# Editing a helical minibinder against an archaeal RNA-processing protein

The binder covers a surface of an archaeal RNA-processing protein made up of the N-terminal strand, a helix bearing both aromatic and charged side chains, and neighbouring loops. The starting design is a helical minibinder of 84 residues. All structures here are models, and every effect on binding is a prediction computed from them, not a measurement.

Target sequence: MEELIKIPDDRIGVLIGPKGSVRAKIAKKGKCKIEIDSQYGEVFIEGEGEEFFRAVDVIKAIGRGFSPERAFKLFEHDYLLKIIDITDYTGKSKSTQKAKRGRVIGRKGLARTEIEKKTHALISVQGKTVAIIALPDEMNKAEEAVKMLLQGAKHDTVDRYLDGHGANKFEL

Starting binder: MRRRRRRRRLINRLLRYFVIFAAMFKRAMKKKDRSDSWLEYLFKLMEEVAEELAKVAGGDDDLERLHRSFMEVVEEFREELRRR

Each trial edits the running best, initially the starting design, and is compared with it.

## The binder's first helix, opposite target Glu50 to Lys60

Trial 1 is R16Y. The predicted call: no real difference. Arg16, in the binder's first helix, forms salt bridges with target Glu3 and Asp57 and rests on Phe53, but lies near the like charge of Lys60. Tyrosine stays against Phe53 and hydrogen-bonds to Asp57. Elsewhere, binder Trp38 gains contact with target Pro136 and Asp137, while binder Tyr17 loses its hydrogen bond to the backbone of target Leu81. Gains and losses apparently cancel, and Arg16 stays.

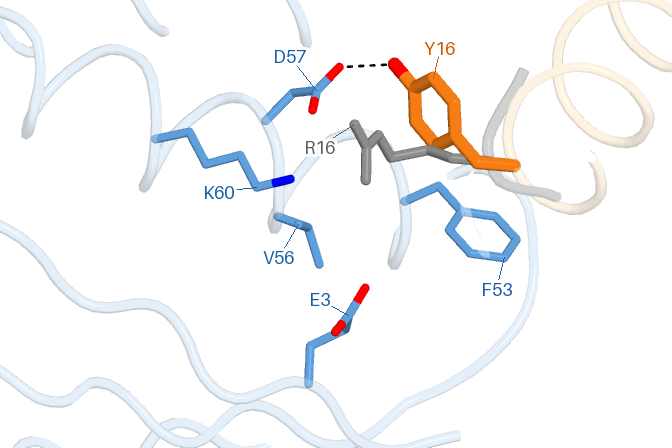
R16Y beside target Glu3, Phe53, Val56, Asp57 and Lys60, with the old side chain gray, the new one orange and target residues blue. In every panel, a dashed line is a polar contact in that particular model; the description keeps to bonds found in a majority of the models.

Trial 2 combines R27Q and E48H. Swapped into the running best, the pair is predicted to impair binding severely. Binder Arg27 forms a salt bridge with target Glu50, near target Arg54, whereas Glu48, in the binder's second helix, only grazes target Leu172. The variant has no reliable modelled placement. The missing salt bridge is a plausible cause, but the edits cannot be separated here. Both are dropped.

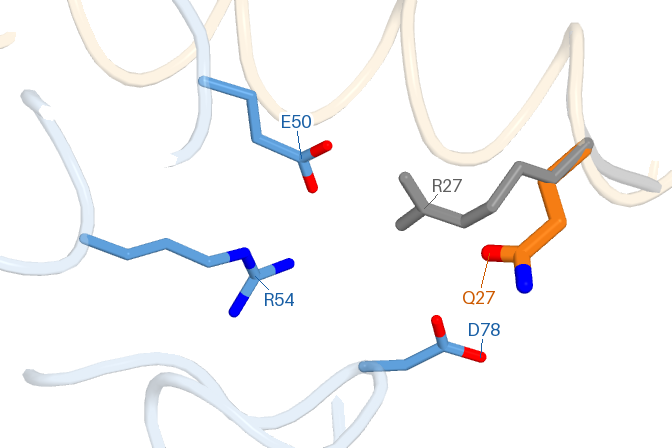
R27Q overlaid on the earlier design's pose, with target Glu50, Arg54 and Asp78.

Trial 3 is V19L. Following this edit, the modelled complex is far less stable. Binder Val19 nestles against target Glu50 and Phe53, and with leucine the binding arrangement becomes uncertain. Since both side chains are hydrophobic, the likely trouble is shape: leucine reaches farther and may hold the helices apart. Val19 is kept.

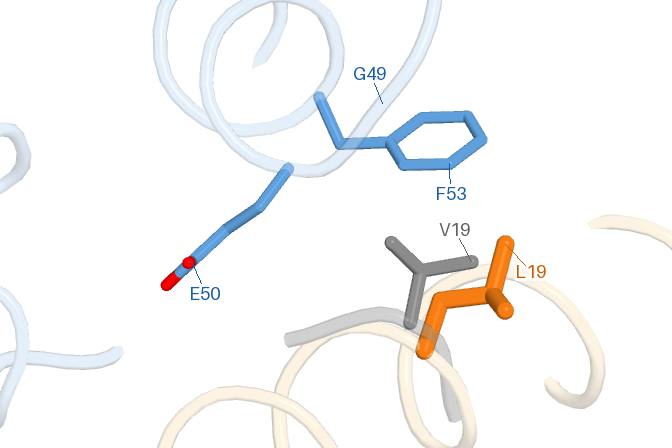
V19L with target Gly49, Glu50 and Phe53.

## Contacts along both binder helices

Trial 4 pairs R27T with L45K. With these edits, predicted binding comes out much weaker than for the running best. Threonine cannot reproduce the salt bridge from binder Arg27 to target Glu50, and lysine puts a charge where binder Leu45, in the second helix, lies against target Phe170. No dependable pose emerges, and either edit could be responsible. Neither is carried forward.

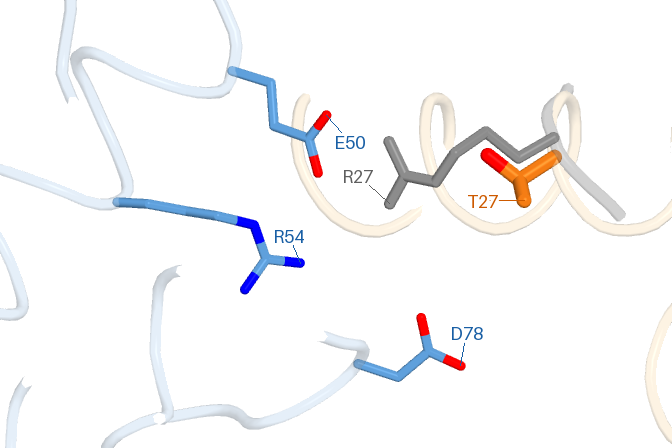
R27T superimposed on the earlier design's pose, near target Glu50, Arg54 and Asp78.

Trial 5 is L45R. Binding to the target under this edit is predicted to be badly impaired. The leucine's nonpolar contact with target Phe170 gives way to a complex that cannot be placed with confidence. A long, charged side chain probably suits this spot poorly, whether against the target or within the binder's own fold, and lysine may have posed the same problem. Leu45 remains.

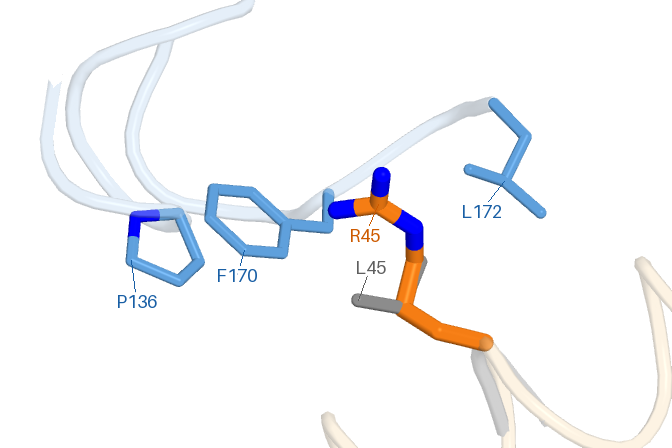
L45R overlaid on the earlier design's pose, with target Pro136, Phe170 and Leu172.

Trial 6 is V19R. The variant behaves, in prediction, as a heavily compromised binder. Arginine might in principle pair with target Glu50, but the valine's fit against Glu50 and Phe53 is replaced by no credible arrangement. Leucine and arginine differ in charge yet both exceed valine in size, which suggests limited room. Val19 stays.

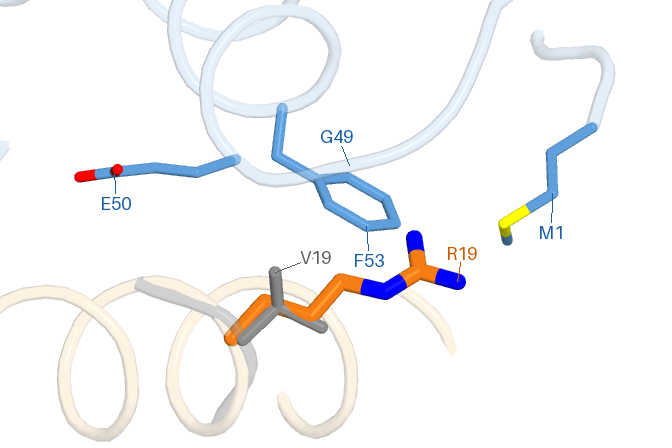
V19R set into the earlier design's pose, beside target Met1, Gly49, Glu50 and Phe53.

Trial 7 is M24D. The computed call: far worse. Met24, in the binder's first helix, leans on target Asp78 and Pro136; the aspartate variant finds no settled position. A carboxylate here would plausibly repel target Asp78 while offering little nonpolar surface. The edit is discarded.

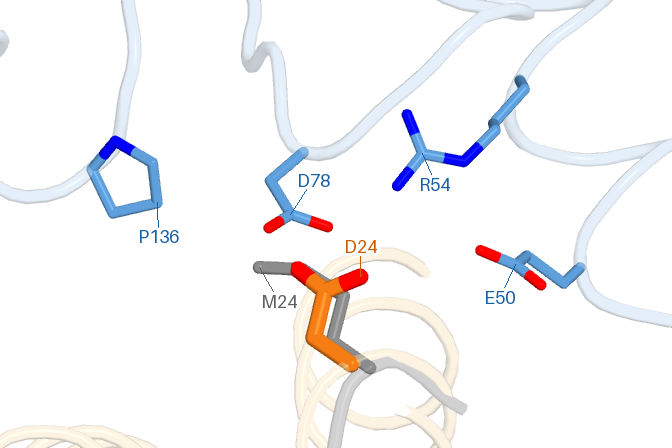
M24D overlaid on the earlier design's pose, among target Glu50, Arg54, Asp78 and Pro136.

Trial 8 is R27N. Introduced into the running best, it is expected to weaken binding. Asparagine is too short and lacks the charge to replace the arginine's salt bridge with target Glu50, and the pose is again uncertain. As a lone edit, it suggests that this pairing outweighs any repulsion from target Arg54. Binder Arg27 is retained.

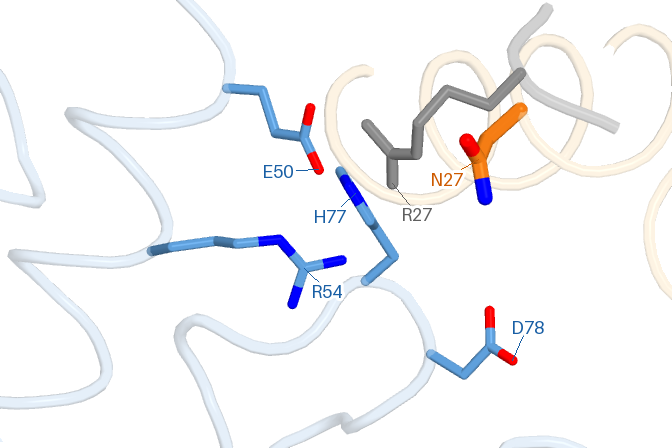
R27N with target Glu50, Arg54, His77 and Asp78.

## The first helix, from the target's N-terminal strand to Glu50

Trial 9 is R16L. After this edit, the predicted complex is less stable. The arginine's salt bridges to target Glu3 and Asp57 disappear, and the binder shifts, bringing leucine onto target Met1, Phe52 and Phe53. Binder Arg13 now pairs with target Glu3, though near Lys60, and binder Tyr17 trades its backbone hydrogen bond for contact with target Phe53. Binder Leu15 leaves target Phe53, and Val19 leaves target Glu50. Tyrosine kept a polar link to Asp57 and leucine cannot, so that link may help hold the helix in register. Arg16 stays.

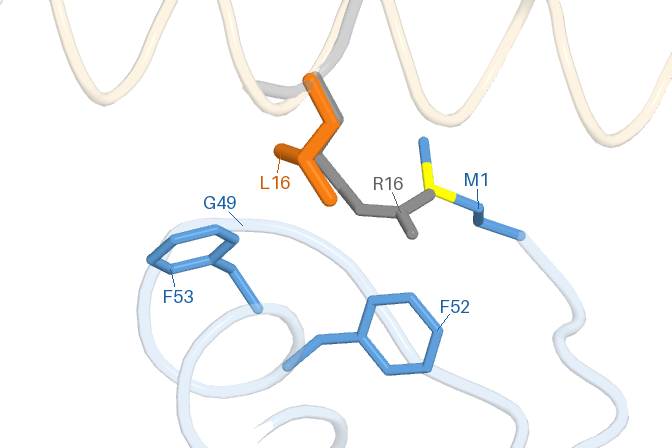
R16L with target Met1, Gly49, Phe52 and Phe53, the old binder laid onto the new pose.

Trial 10 is R9H. With it, modelled binding comes out stronger than for the running best. Neither side chain at this position, early in the binder's first helix, touches the target consistently, so the contacts do not explain the gain. Reduced crowding of positive charge in this arginine-rich stretch is one possibility. The R9H variant becomes the running best.

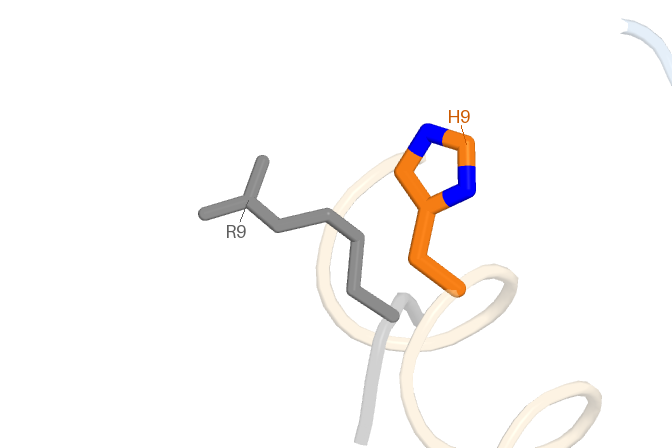
R9H, with no target residue close enough to be drawn.

Trial 11 is A23R. Predicted binding under this edit is greatly impaired. Binder Ala23 sits directly against target Glu50, and the arginine variant has no trustworthy pose. As at position 19, a favourable charge seems unable to compensate for bulk where the helices approach closely. Ala23 is kept.

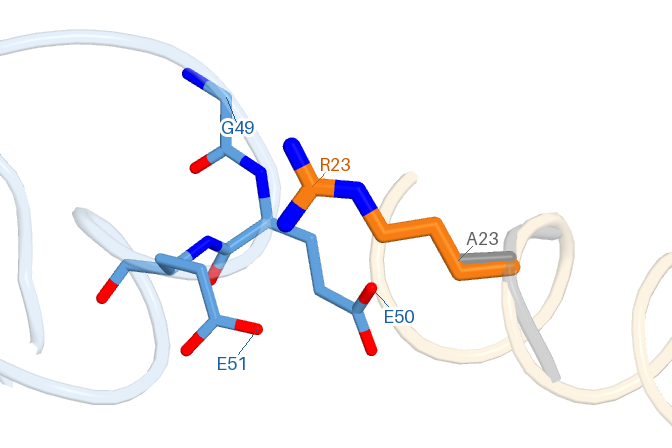
A23R placed on the earlier design's pose, next to target Gly49, Glu50 and Glu51.

Trial 12 combines N12F and R13D. The variant is predicted to be an improved binder. Binder Asn12 only brushes target Met1 and Glu3, whereas phenylalanine lies against both and reaches Phe52, Phe53 and Val56. Binder position 13 makes no lasting contact before or after. The salt bridge from binder Arg16 to target Glu3 is lost, as is binder Tyr17's hydrogen bond to target Leu81. Covering a hydrophobic patch with an aromatic ring is an attractive explanation, but neither edit is tested alone. Both enter the running best.

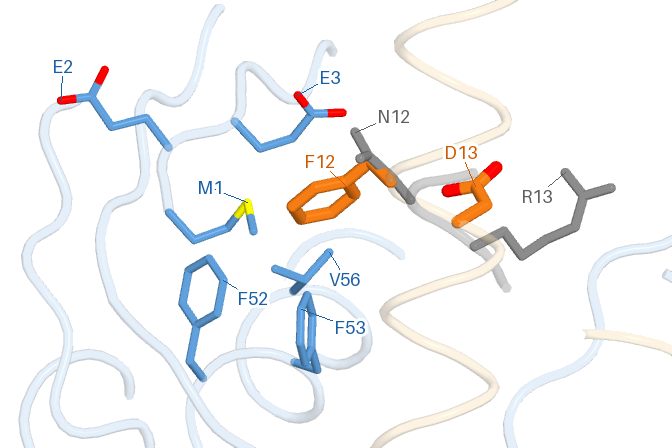
N12F and R13D with target Met1, Glu2, Glu3, Phe52, Phe53 and Val56.

## The target loops around Asp78 and Pro136

Trial 13 is M24V. The predicted call: better. In the running best, binder Met24 touches target Asp78, Leu80 and Pro136; valine keeps only Asp78. Meanwhile, binder Lys31 gains a salt bridge to target Asp78 and binder Trp38 reaches target Leu135, although binder Asp13 comes near the like charge of target Glu3. A compact, uncharged side chain may let its neighbours settle against these loops without the repulsion suspected for aspartate. Val24 is carried forward.

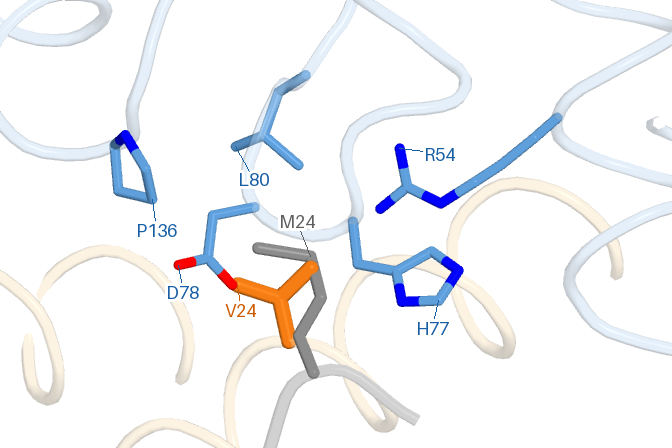
M24V with target Arg54, His77, Asp78, Leu80 and Pro136.

Trial 14 is R27T. Swapped into the running best, this change lowers predicted binding. Besides pairing with target Glu50, binder Arg27 now rests on target His77 and hydrogen-bonds to its backbone. Threonine scarcely reaches His77, and the recently gained contacts of binder Lys31 and Trp38 vanish. Every replacement tried here is shorter and neutral, suggesting that arginine's reach, charge or both are needed. Arg27 remains.

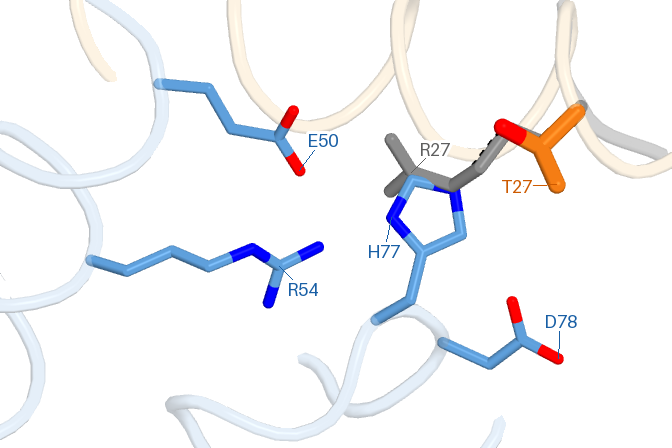
R27T with target Glu50, Arg54, His77 and Asp78.

Trial 15 is W38R. Following this edit, the modelled complex is about equally stable. Trp38, in the binder's second helix, covers target Asp78, Leu135, Pro136 and Asp137. Arginine stays against Pro136 and Asp137 and forms a salt bridge with the latter, while binder Arg34 loses its bridge to target Asp78. The exchange appears roughly even, and Trp38 is kept.

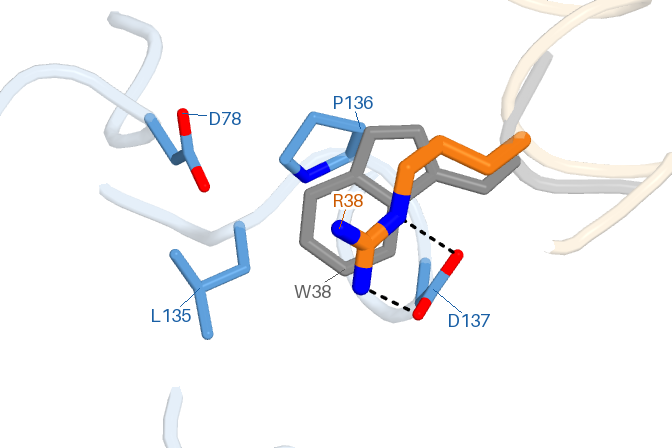
W38R with target Asp78, Leu135, Pro136 and Asp137.

## The resulting interface

The best design overall carries R9H, N12F, R13D and M24V. It is predicted to bind far better than the starting design, with a confidently modelled interface.

Final binder: MRRRRRRRHLIFDLLRYFVIFAAVFKRAMKKKDRSDSWLEYLFKLMEEVAEELAKVAGGDDDLERLHRSFMEVVEEFREELRRR

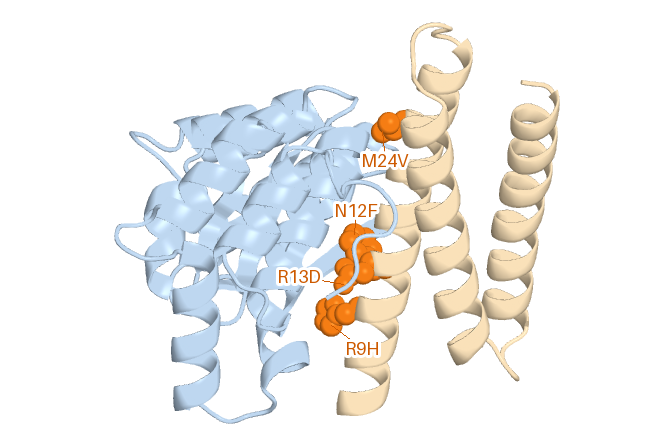
The whole final complex, with the target pale blue, the binder pale orange and side chains that differ from the start as orange spheres.

The predictions favor a hydrophobic helix face over target Phe53, supplied by binder Phe12, Leu15, Val19 and Ile20. Phe12 also covers target Met1, Phe52 and Val56, though its benefit is seen only together with Asp13. Against target Glu50, binder positions 19 and 23 appear to need small side chains, and near target Asp78, position 24 does best with compact, nonpolar valine.

Around this core, the models favor polar partners for the target's acids: arginine or tyrosine at binder position 16 for Asp57, arginine at 27 for Glu50, and Lys31 and Arg34 for Asp78. Binder position 38 accepts tryptophan or arginine over target Pro136. Histidine is preferred to arginine at binder position 9 and hydrogen-bonds to target Glu3 in the final model, although that bond is not evident when the edit is first made.

On the binder, the predictions argue against extra bulk at 19 or 23, aspartate at 24, leucine at 16, shorter neutral residues at 27 and positive charge at 45.